The target is a phage protein with this sequence: MKIKLLTDGGYKALEGIKFPVVVDGFEYDGLEHCVGVMGSELLRIGAEDEFMYDAADLSFLVGEECEIVDE

The starting nanobody, numbered sequentially along its chain: QVQLQESGGGLVQAGGSLRLSCAASGQTFSIISMGWFRQAPGKEREFVALINFIDGSTYYADSVQGRFTISRDNAETTVYLQMNSLKPEDTAVYYCAASRSRSAVLESHYLYWGQGTQVTVSS

Here is the predicted structure of the unmutated complex.
């Protein structure tokens, strides 16, 4: 699914990134208020690699920190 | 905001057991995982264990695998660290932490931290 990130979500690894930015994201099973973005996608948009790994994920609050762009 | 409160630390003889507790309050709905870190005197803080709130999976540092068990109480957003077969090298301040990431083995992935509780293992 496509997620429009509006802010860095308070994550230090994302402080240098210009927002908004559209990324690939996913839903967590049983959580409706946030979405996840894999570390590989965050690295693609410029996250600092010393704090991110391909298998890591960061969550973002829908409405406050991101918008869902498509399903 | 999330607030974390540890309890259960103390002095114990080698081979003994302790159970640490961490109660989360506030906006706990934002928590994806919770974990424990520890810091021995003169050392950097190190990862001990985490529990993923999505699927209940757990991860442990090699040094504690098989001796420590992390678990949670879903009703109160409380996590526990059962520490068995304690060794003098387990002596440290133990910190509870909460993350918005499933795979949060680095302390930089944790947004919320407790004040720490001292665990001392005598030989």
């Amino acid at each position: 699914m496509k997620i429009k990130l509006l802010t860095d979500g308070g994550y230090k690894a994302l402080e240098g990134i210009k927002f908004p930015v559209v990324v690939d994201g996913f839903e967590y099973d049983g959580l409706e208020h946030c979405v996840g973005v894999m570390g590989s996608e965050l690295l693609r948009i410029g996250a600092e690699d010393e704090f991110m790994y391909d298998a890591a994920d960061l969550s973002f609050l829908v409405g406050e920190e991101c918008e869902i762009v498509d399903e | 905001q999330v607030q974390l409160q540890e309890s259960g630390g103390g002095l114990v003889q080698a081979g003994g057991s302790l159970r640490l507790s961490c109660a989360a309050s506030g906006q706990t709905f934002s928590i994806i995982s919770m974990g424990w870190f520890r810091q021995a005197p003169g050392k950097e803080r190190e990862f001990v264990a985490l529990i993923n709130f999505i699927d209940g999976s757990t991860y442990y540092a090699d040094s504690v695998q098989g001796r420590f068990t992390i678990s949670r109480d879903n009703a109160e957003t409380t996590v526990y660290l059962q520490m068995n077969s304690l060794k003098p090298e387990d002596t440290a301040v133990y910190y509870c932490a909460a993350s918005r990431s499933r795979s949060a083995v680095l302390e930089s992935h944790y947004l919320y931290w407790g004040q720490g509780t001292q665990v001392t293992v005598s030989s």

All structures here are computed, and every verdict on binding comes from a prediction of the interface, not a measurement.

Q: The first round makes I54V in CDR2 and R102Y in CDR3. I54 packs against target Y28, D29 and L31. R102 lies against target F26, Y28 and D57, holding D57 through a salt bridge and a backbone hydrogen bond. What happens?

A: Predicted binding is weaker, and the starting design remains the incumbent, the best so far. The variant has no reliable modelled placement. Valine shortens a nonpolar side chain and tyrosine removes a charge, but their effects cannot be separated.

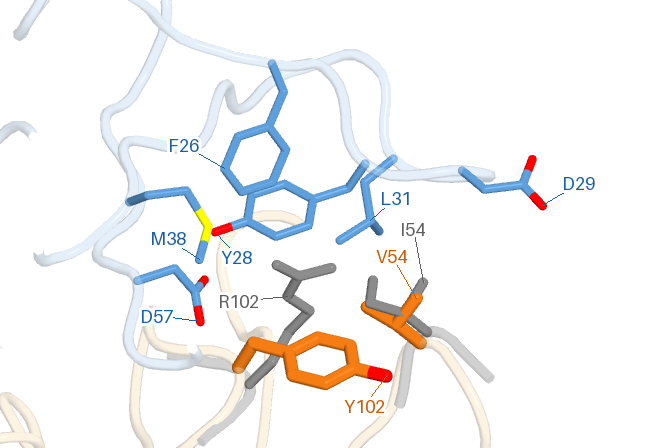
R102Y and I54V near target F26, Y28, L31 and D57, with old side chains gray, new ones orange and target residues blue. These views use one predicted model apiece and draw its polar contacts as dashes; some don't hold up in repeat predictions, and the text doesn't count them.

Q: R102Y now comes with F29D and I32N in CDR1 and G56D in CDR2. F29 rests on target L61 and hydrogen-bonds through its backbone to H33. I32 packs against target Y28 and S59, while G56 has no lasting contact. How does this set fare?

A: It is predicted to diminish binding and is dropped. The model cannot dock it with confidence. Two nonpolar contacts turn polar, and the added aspartates may be unwelcome on an acidic target.

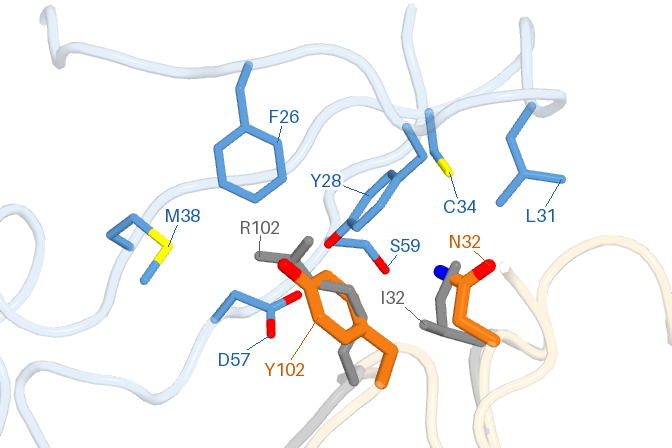
R102Y and I32N laid onto the earlier design's pose, near target Y28, L31, D57 and S59.

Q: What does I32Q do alone, at the position touching target Y28 and S59?

A: Predicted affinity falls, so I32 stays. No dependable pose emerges. A flexible, polar glutamine probably substitutes poorly for a compact hydrocarbon beside the target's aromatic ring.

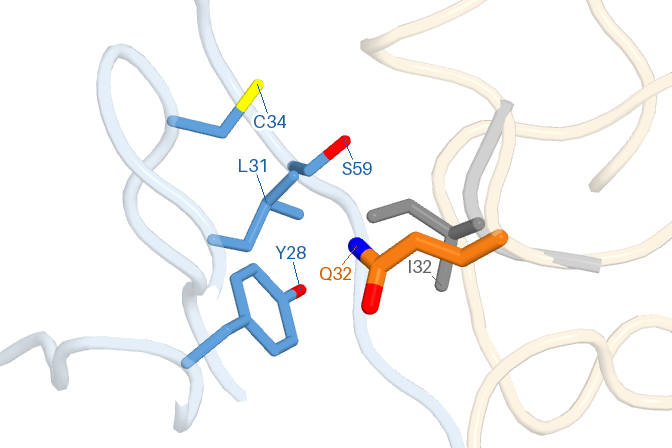
I32Q beside target Y28, L31 and S59.

Q: This round combines I54L with R102F, V105F and H109L in CDR3. I54 touches target Y28, D29 and L31, and R102 has its salt bridge to D57. V105 makes no regular contact, and H109 rests on target A56. What is the result?

A: Predicted binding is stronger, and all four swaps enter the new incumbent. L54 packs on target Y28 and L31, F102 keeps the backbone bond to D57, F105 grazes Y53, and L109 sits against Y53. Elsewhere, binder I32 reaches target L31, the S103 backbone bonds to Y53, and S108 bonds to the F51 backbone. The salt bridge is evidently dispensable in this combination. Nonpolar cover around target Y53 may help, though this round singles out no swap.

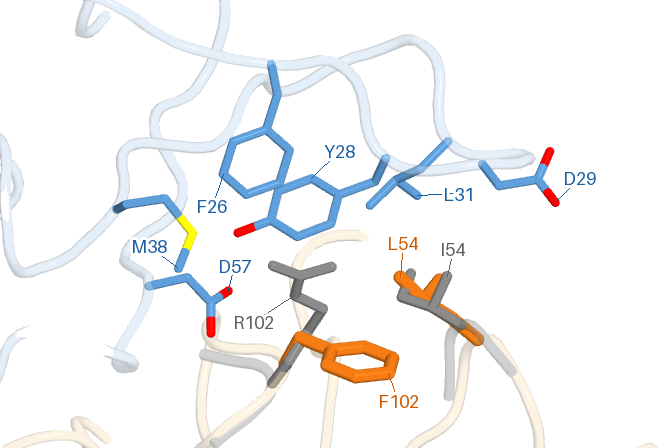
R102F and I54L near target F26, Y28, L31 and D57.

Q: In CDR3, L106 packs on target Y53, while S108 touches target F51 and hydrogen-bonds to its backbone. What follows from L106R with S108I?

A: The pair is predicted to stabilize the complex, and both are carried forward. R106 still lies against Y53, and I108 packs on F51 without the hydrogen bond. Isoleucine may suit that loop's aromatic ring, and arginine may suit the target's overall negative charge. Either could explain the gain.

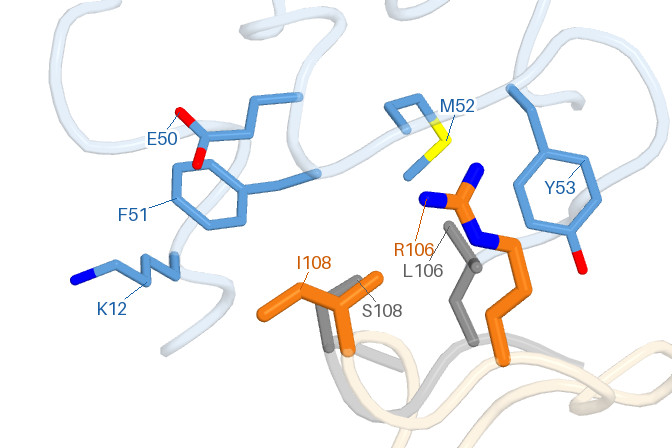
S108I and L106R near target E50, F51 and Y53.

Q: I32 now packs against target Y28 and L31, and N52 in CDR2 has no consistent contact. How do I32P and N52S affect the design?

A: It is far less likely to bind, by the model, and the incumbent stands. Its position on the target is unresolved. Proline may distort CDR1 and give up isoleucine's packing, although N52S could contribute.

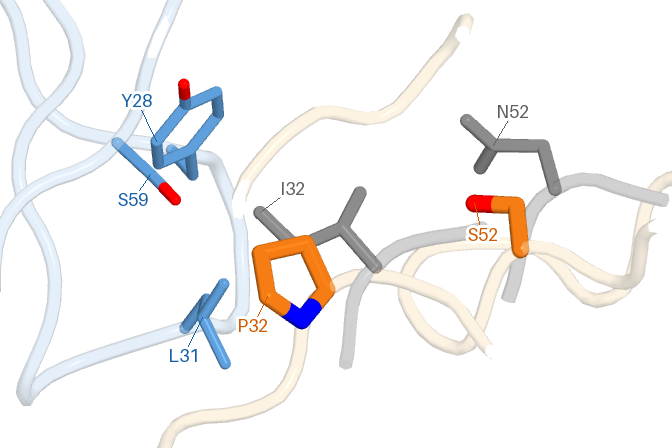
I32P and N52S near target Y28, L31 and S59.

Q: L111, late in CDR3, leans on target Y11. What does L111D do?

A: Predicted binding is about the same, and the incumbent keeps leucine. D111 also touches Y11, suggesting that this contact does not depend on a nonpolar side chain.

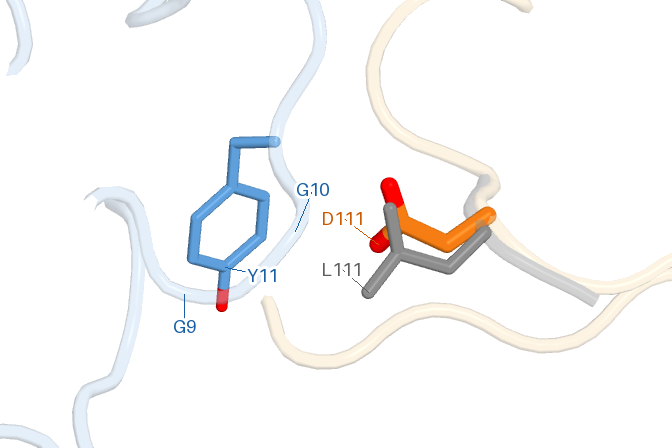
L111D beside target G9, G10 and Y11.

Q: Next come F29V and, in CDR3, S103R. F29 packs on target H33 and L61, with a backbone bond to H33. The S103 backbone bonds to target Y53 and D57. What changes?

A: Predicted affinity falls sharply, and neither swap is kept. V29 retains only the backbone bond, and R103 trades its backbone bonds for a salt bridge to D57. Binder I32 shifts from target L31 to S59, while S101 and I108 lose their packing on target D57 and F51. The salt bridge apparently cannot repay these losses.

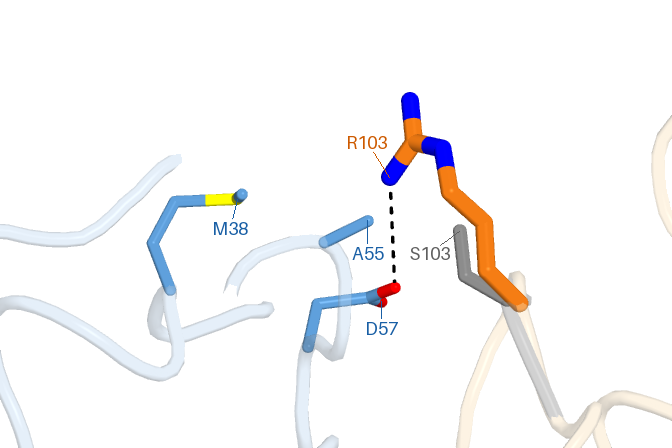
S103R near target M38, A55 and D57.

Q: What about S103H alone, replacing the serine whose backbone bonds to target Y53 and D57?

A: Predicted binding is much weaker, so serine stays. H103 keeps the backbone bond to D57 and adds a side-chain bond there, but loses Y53, as does binder L109. The bulkier ring may shift CDR3 in this design.

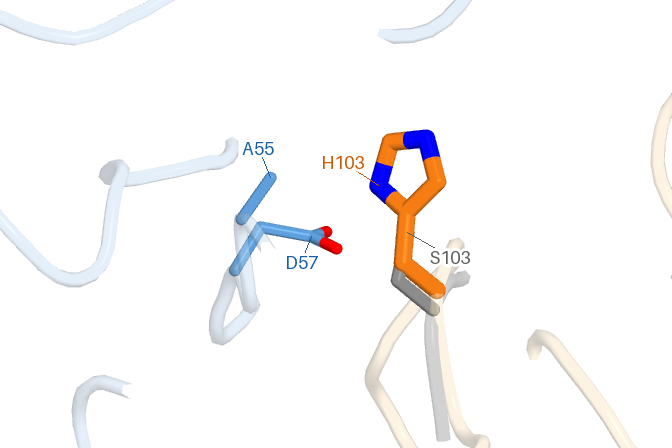
S103H beside target A55 and D57.

Q: F105 only brushes target Y53. What happens when F105V restores the original residue?

A: The swap is predicted to destabilize the complex, and F105 is retained. V105 has no persistent contact, and both the S103 backbone bond and L109's packing on target Y53 disappear. Phenylalanine may therefore work indirectly, holding its neighbours in place.

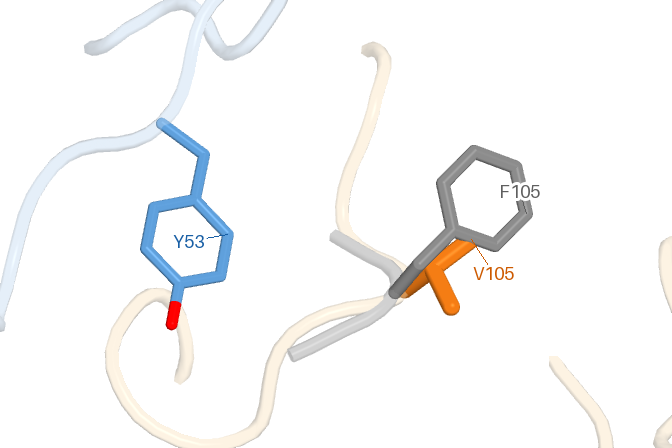
F105V beside target Y53.

Q: S30, in CDR1, makes only glancing contact with target H33. How does S30L fare?

A: It is predicted to boost binding and joins the incumbent. L30 packs on target L61, although binder S103 loses its backbone bond to target Y53. Leucine probably buries more of the nonpolar surface on that strand than serine can.

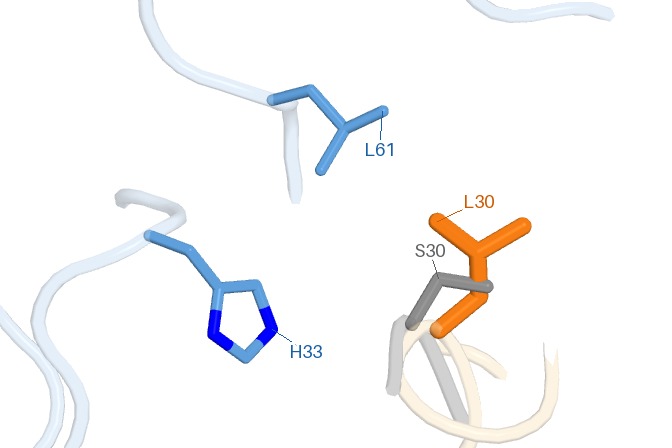
S30L beside target H33 and L61.

Q: I32 sits against target Y28 and L31, and the S103 backbone bonds to target D57. What comes of I32A with S103P?

A: Predicted affinity drops steeply, leaving the incumbent in place. The model settles on no trustworthy arrangement. Alanine removes most of a packing side chain, and proline has no backbone NH to donate, so either swap could be responsible.

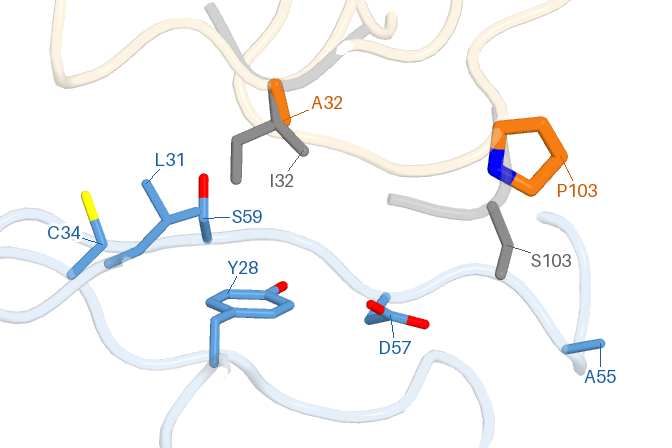
S103P and I32A near target Y28, L31 and D57.

Q: This round pairs I32M with I108Y. I32 touches target Y28 and L31, and I108 touches target F51 and Y53. What does the model say?

A: The variant is much less likely to bind, by the model, and is discarded. M32 keeps L31 but exchanges Y28 for C34, while Y108 adds M52. Binder S101 and S103 gain hydrogen bonds to target D57, and L54 loses target L31. The longer side chains may make new contacts at the expense of the existing fit.

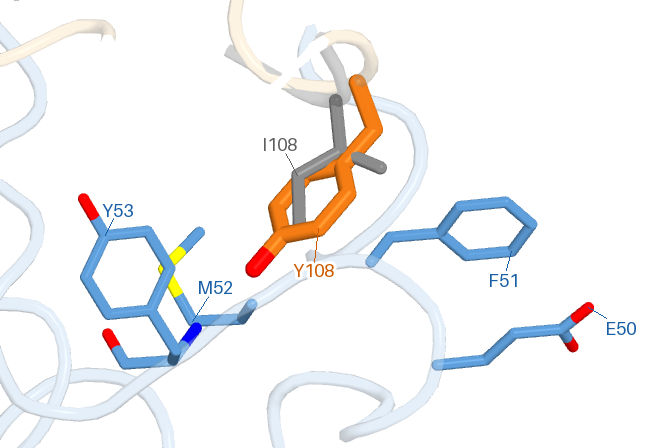
I108Y beside target F51, M52 and Y53.

Q: I32M, again replacing the contact with target Y28 and L31, now comes with L109T. L109 packs on target Y53 and A56. What results?

A: This pair is predicted to diminish binding greatly and is set aside. M32 again touches L31 and C34, T109 keeps only Y53, and binder S103 gains a bond to target D57. Losing Y28 in both methionine variants casts suspicion on I32M, but threonine's shorter reach may also matter.

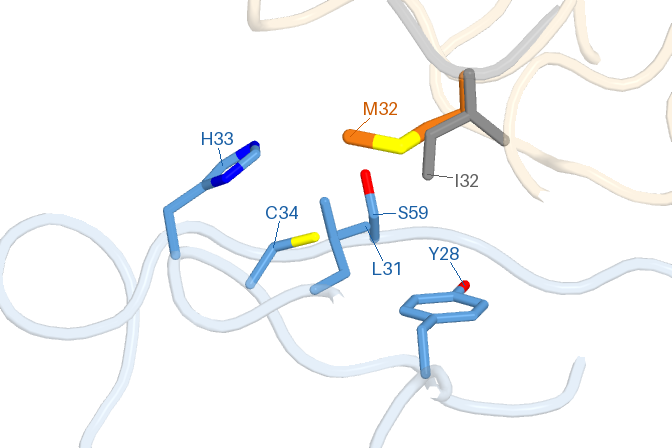
I32M beside target Y28, L31 and C34.

Q: F102 packs on target Y28 and bonds through its backbone to D57, while L109 covers target Y53 and A56. What do F102N and L109Y do?

A: Predicted binding is far weaker, and the incumbent holds. N102 keeps the backbone bond but loses Y28. Y109 adds M52 and a bond to the Y53 backbone, while binder S101 and I108 lose packing on target D57 and Y53. Lost aromatic packing or crowding by tyrosine could be the cause.

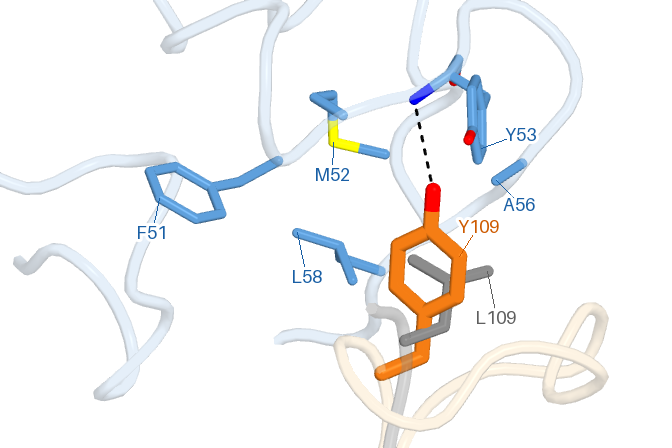
L109Y beside target M52, Y53 and A56.

Q: S103H returns, now in the design carrying L30, where the S103 backbone bonds only to target D57. What happens?

A: Predicted affinity is essentially unchanged, so serine remains. H103 bonds through its backbone to target Y53 and D57, and through its side chain to D57. This time L109 keeps Y53, which may explain the milder result. The same swap can behave differently in designs one residue apart.

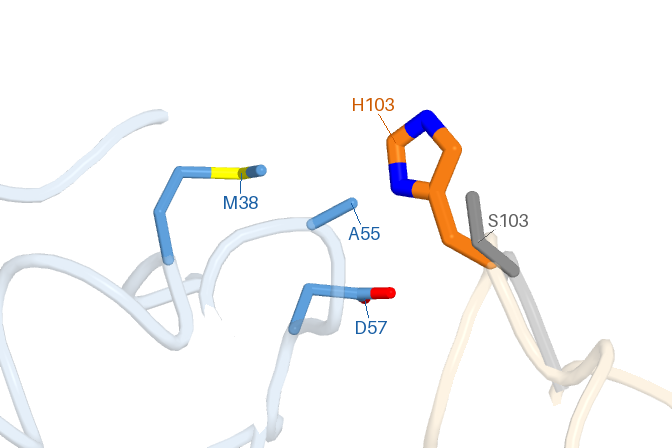
S103H near target M38, A55 and D57.

Q: R106 lies against target Y53, and L109 against Y53 and A56. How do R106K and L109F compare?

A: They are predicted to destabilize the complex severely, and neither is adopted. K106 keeps Y53 and F109 additionally reaches L58, but binder F102 loses target Y28 and I108 loses Y53. As with tyrosine, a ring at 109 may displace its neighbours, though lysine's part is unknown.

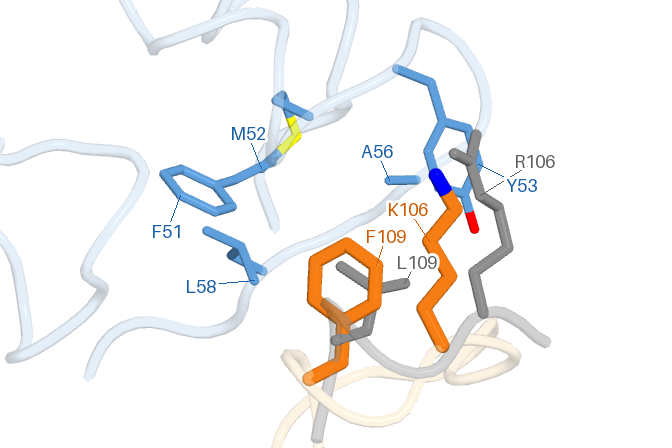
L109F and R106K near target Y53, A56 and L58.

Q: In CDR3, S101 touches target D57 and hydrogen-bonds to its backbone, and L111 rests on target Y11. What is the effect of S101R with L111M?

A: Predicted affinity falls a long way, and the incumbent stays. No convincing docked structure is found. Since position 111 tolerates aspartate, the likelier cause is arginine replacing a small hydroxyl close to the target's strand.

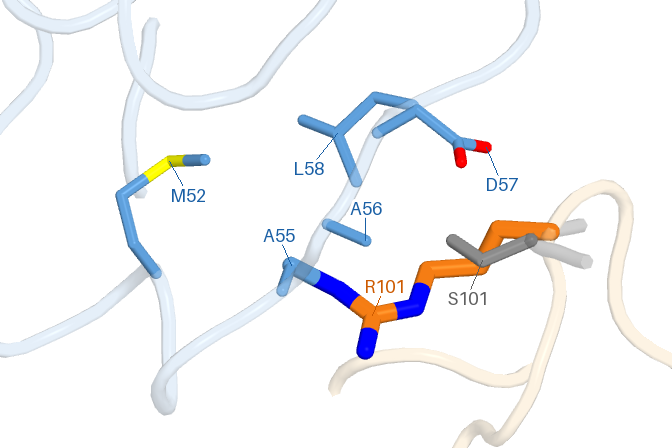
S101R near target A56, D57 and L58.

The best design is the incumbent established by S30L, which also carries I54L, R102F, V105F, L106R, S108I and H109L. Its predicted binding is far stronger than the starting design's, with moderate confidence in the modelled interface.

Its sequence is: QVQLQESGGGLVQAGGSLRLSCAASGQTFLIISMGWFRQAPGKEREFVALINFLDGSTYYADSVQGRFTISRDNAETTVYLQMNSLKPEDTAVYYCAASRSFSAFREILYLYWGQGTQVTVSS

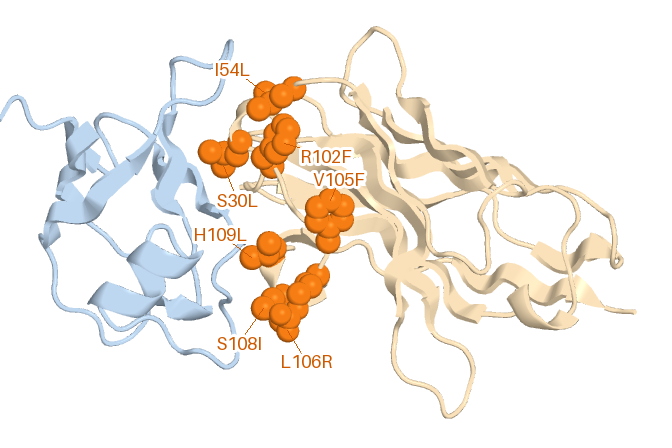
The whole final complex, with the target pale blue, the binder pale orange and side chains that differ from the start as orange spheres.

The predictions favor a hydrogen-bonded CDR3 core flanked by nonpolar packing. Binder R100, never varied, bonds to target G9, Y11 and S59 and forms a salt bridge with E65. The S101 side chain and the backbones of F102 and S103 engage target D57. Small serines at 101 and 103 look safest.

Around that core, the model favors binder F29 and L30 against target L61, and I32, L54 and F102 against target Y28, with I32 and L54 also covering L31. The target's F51, Y53 and A56 patch suits the branched I108 and L109, with R106 alongside and F105 apparently in support. Position 111 seems more forgiving.

The predictions argue against replacing I32, since every variant that does so fares worse, and against removing the ring at 105. With less certainty, because those swaps come in pairs, they also disfavor aromatic rings at 108 or 109 and arginine at 101 or 103. Extra bonds to target D57 bring no predicted gain when the surrounding packing is lost.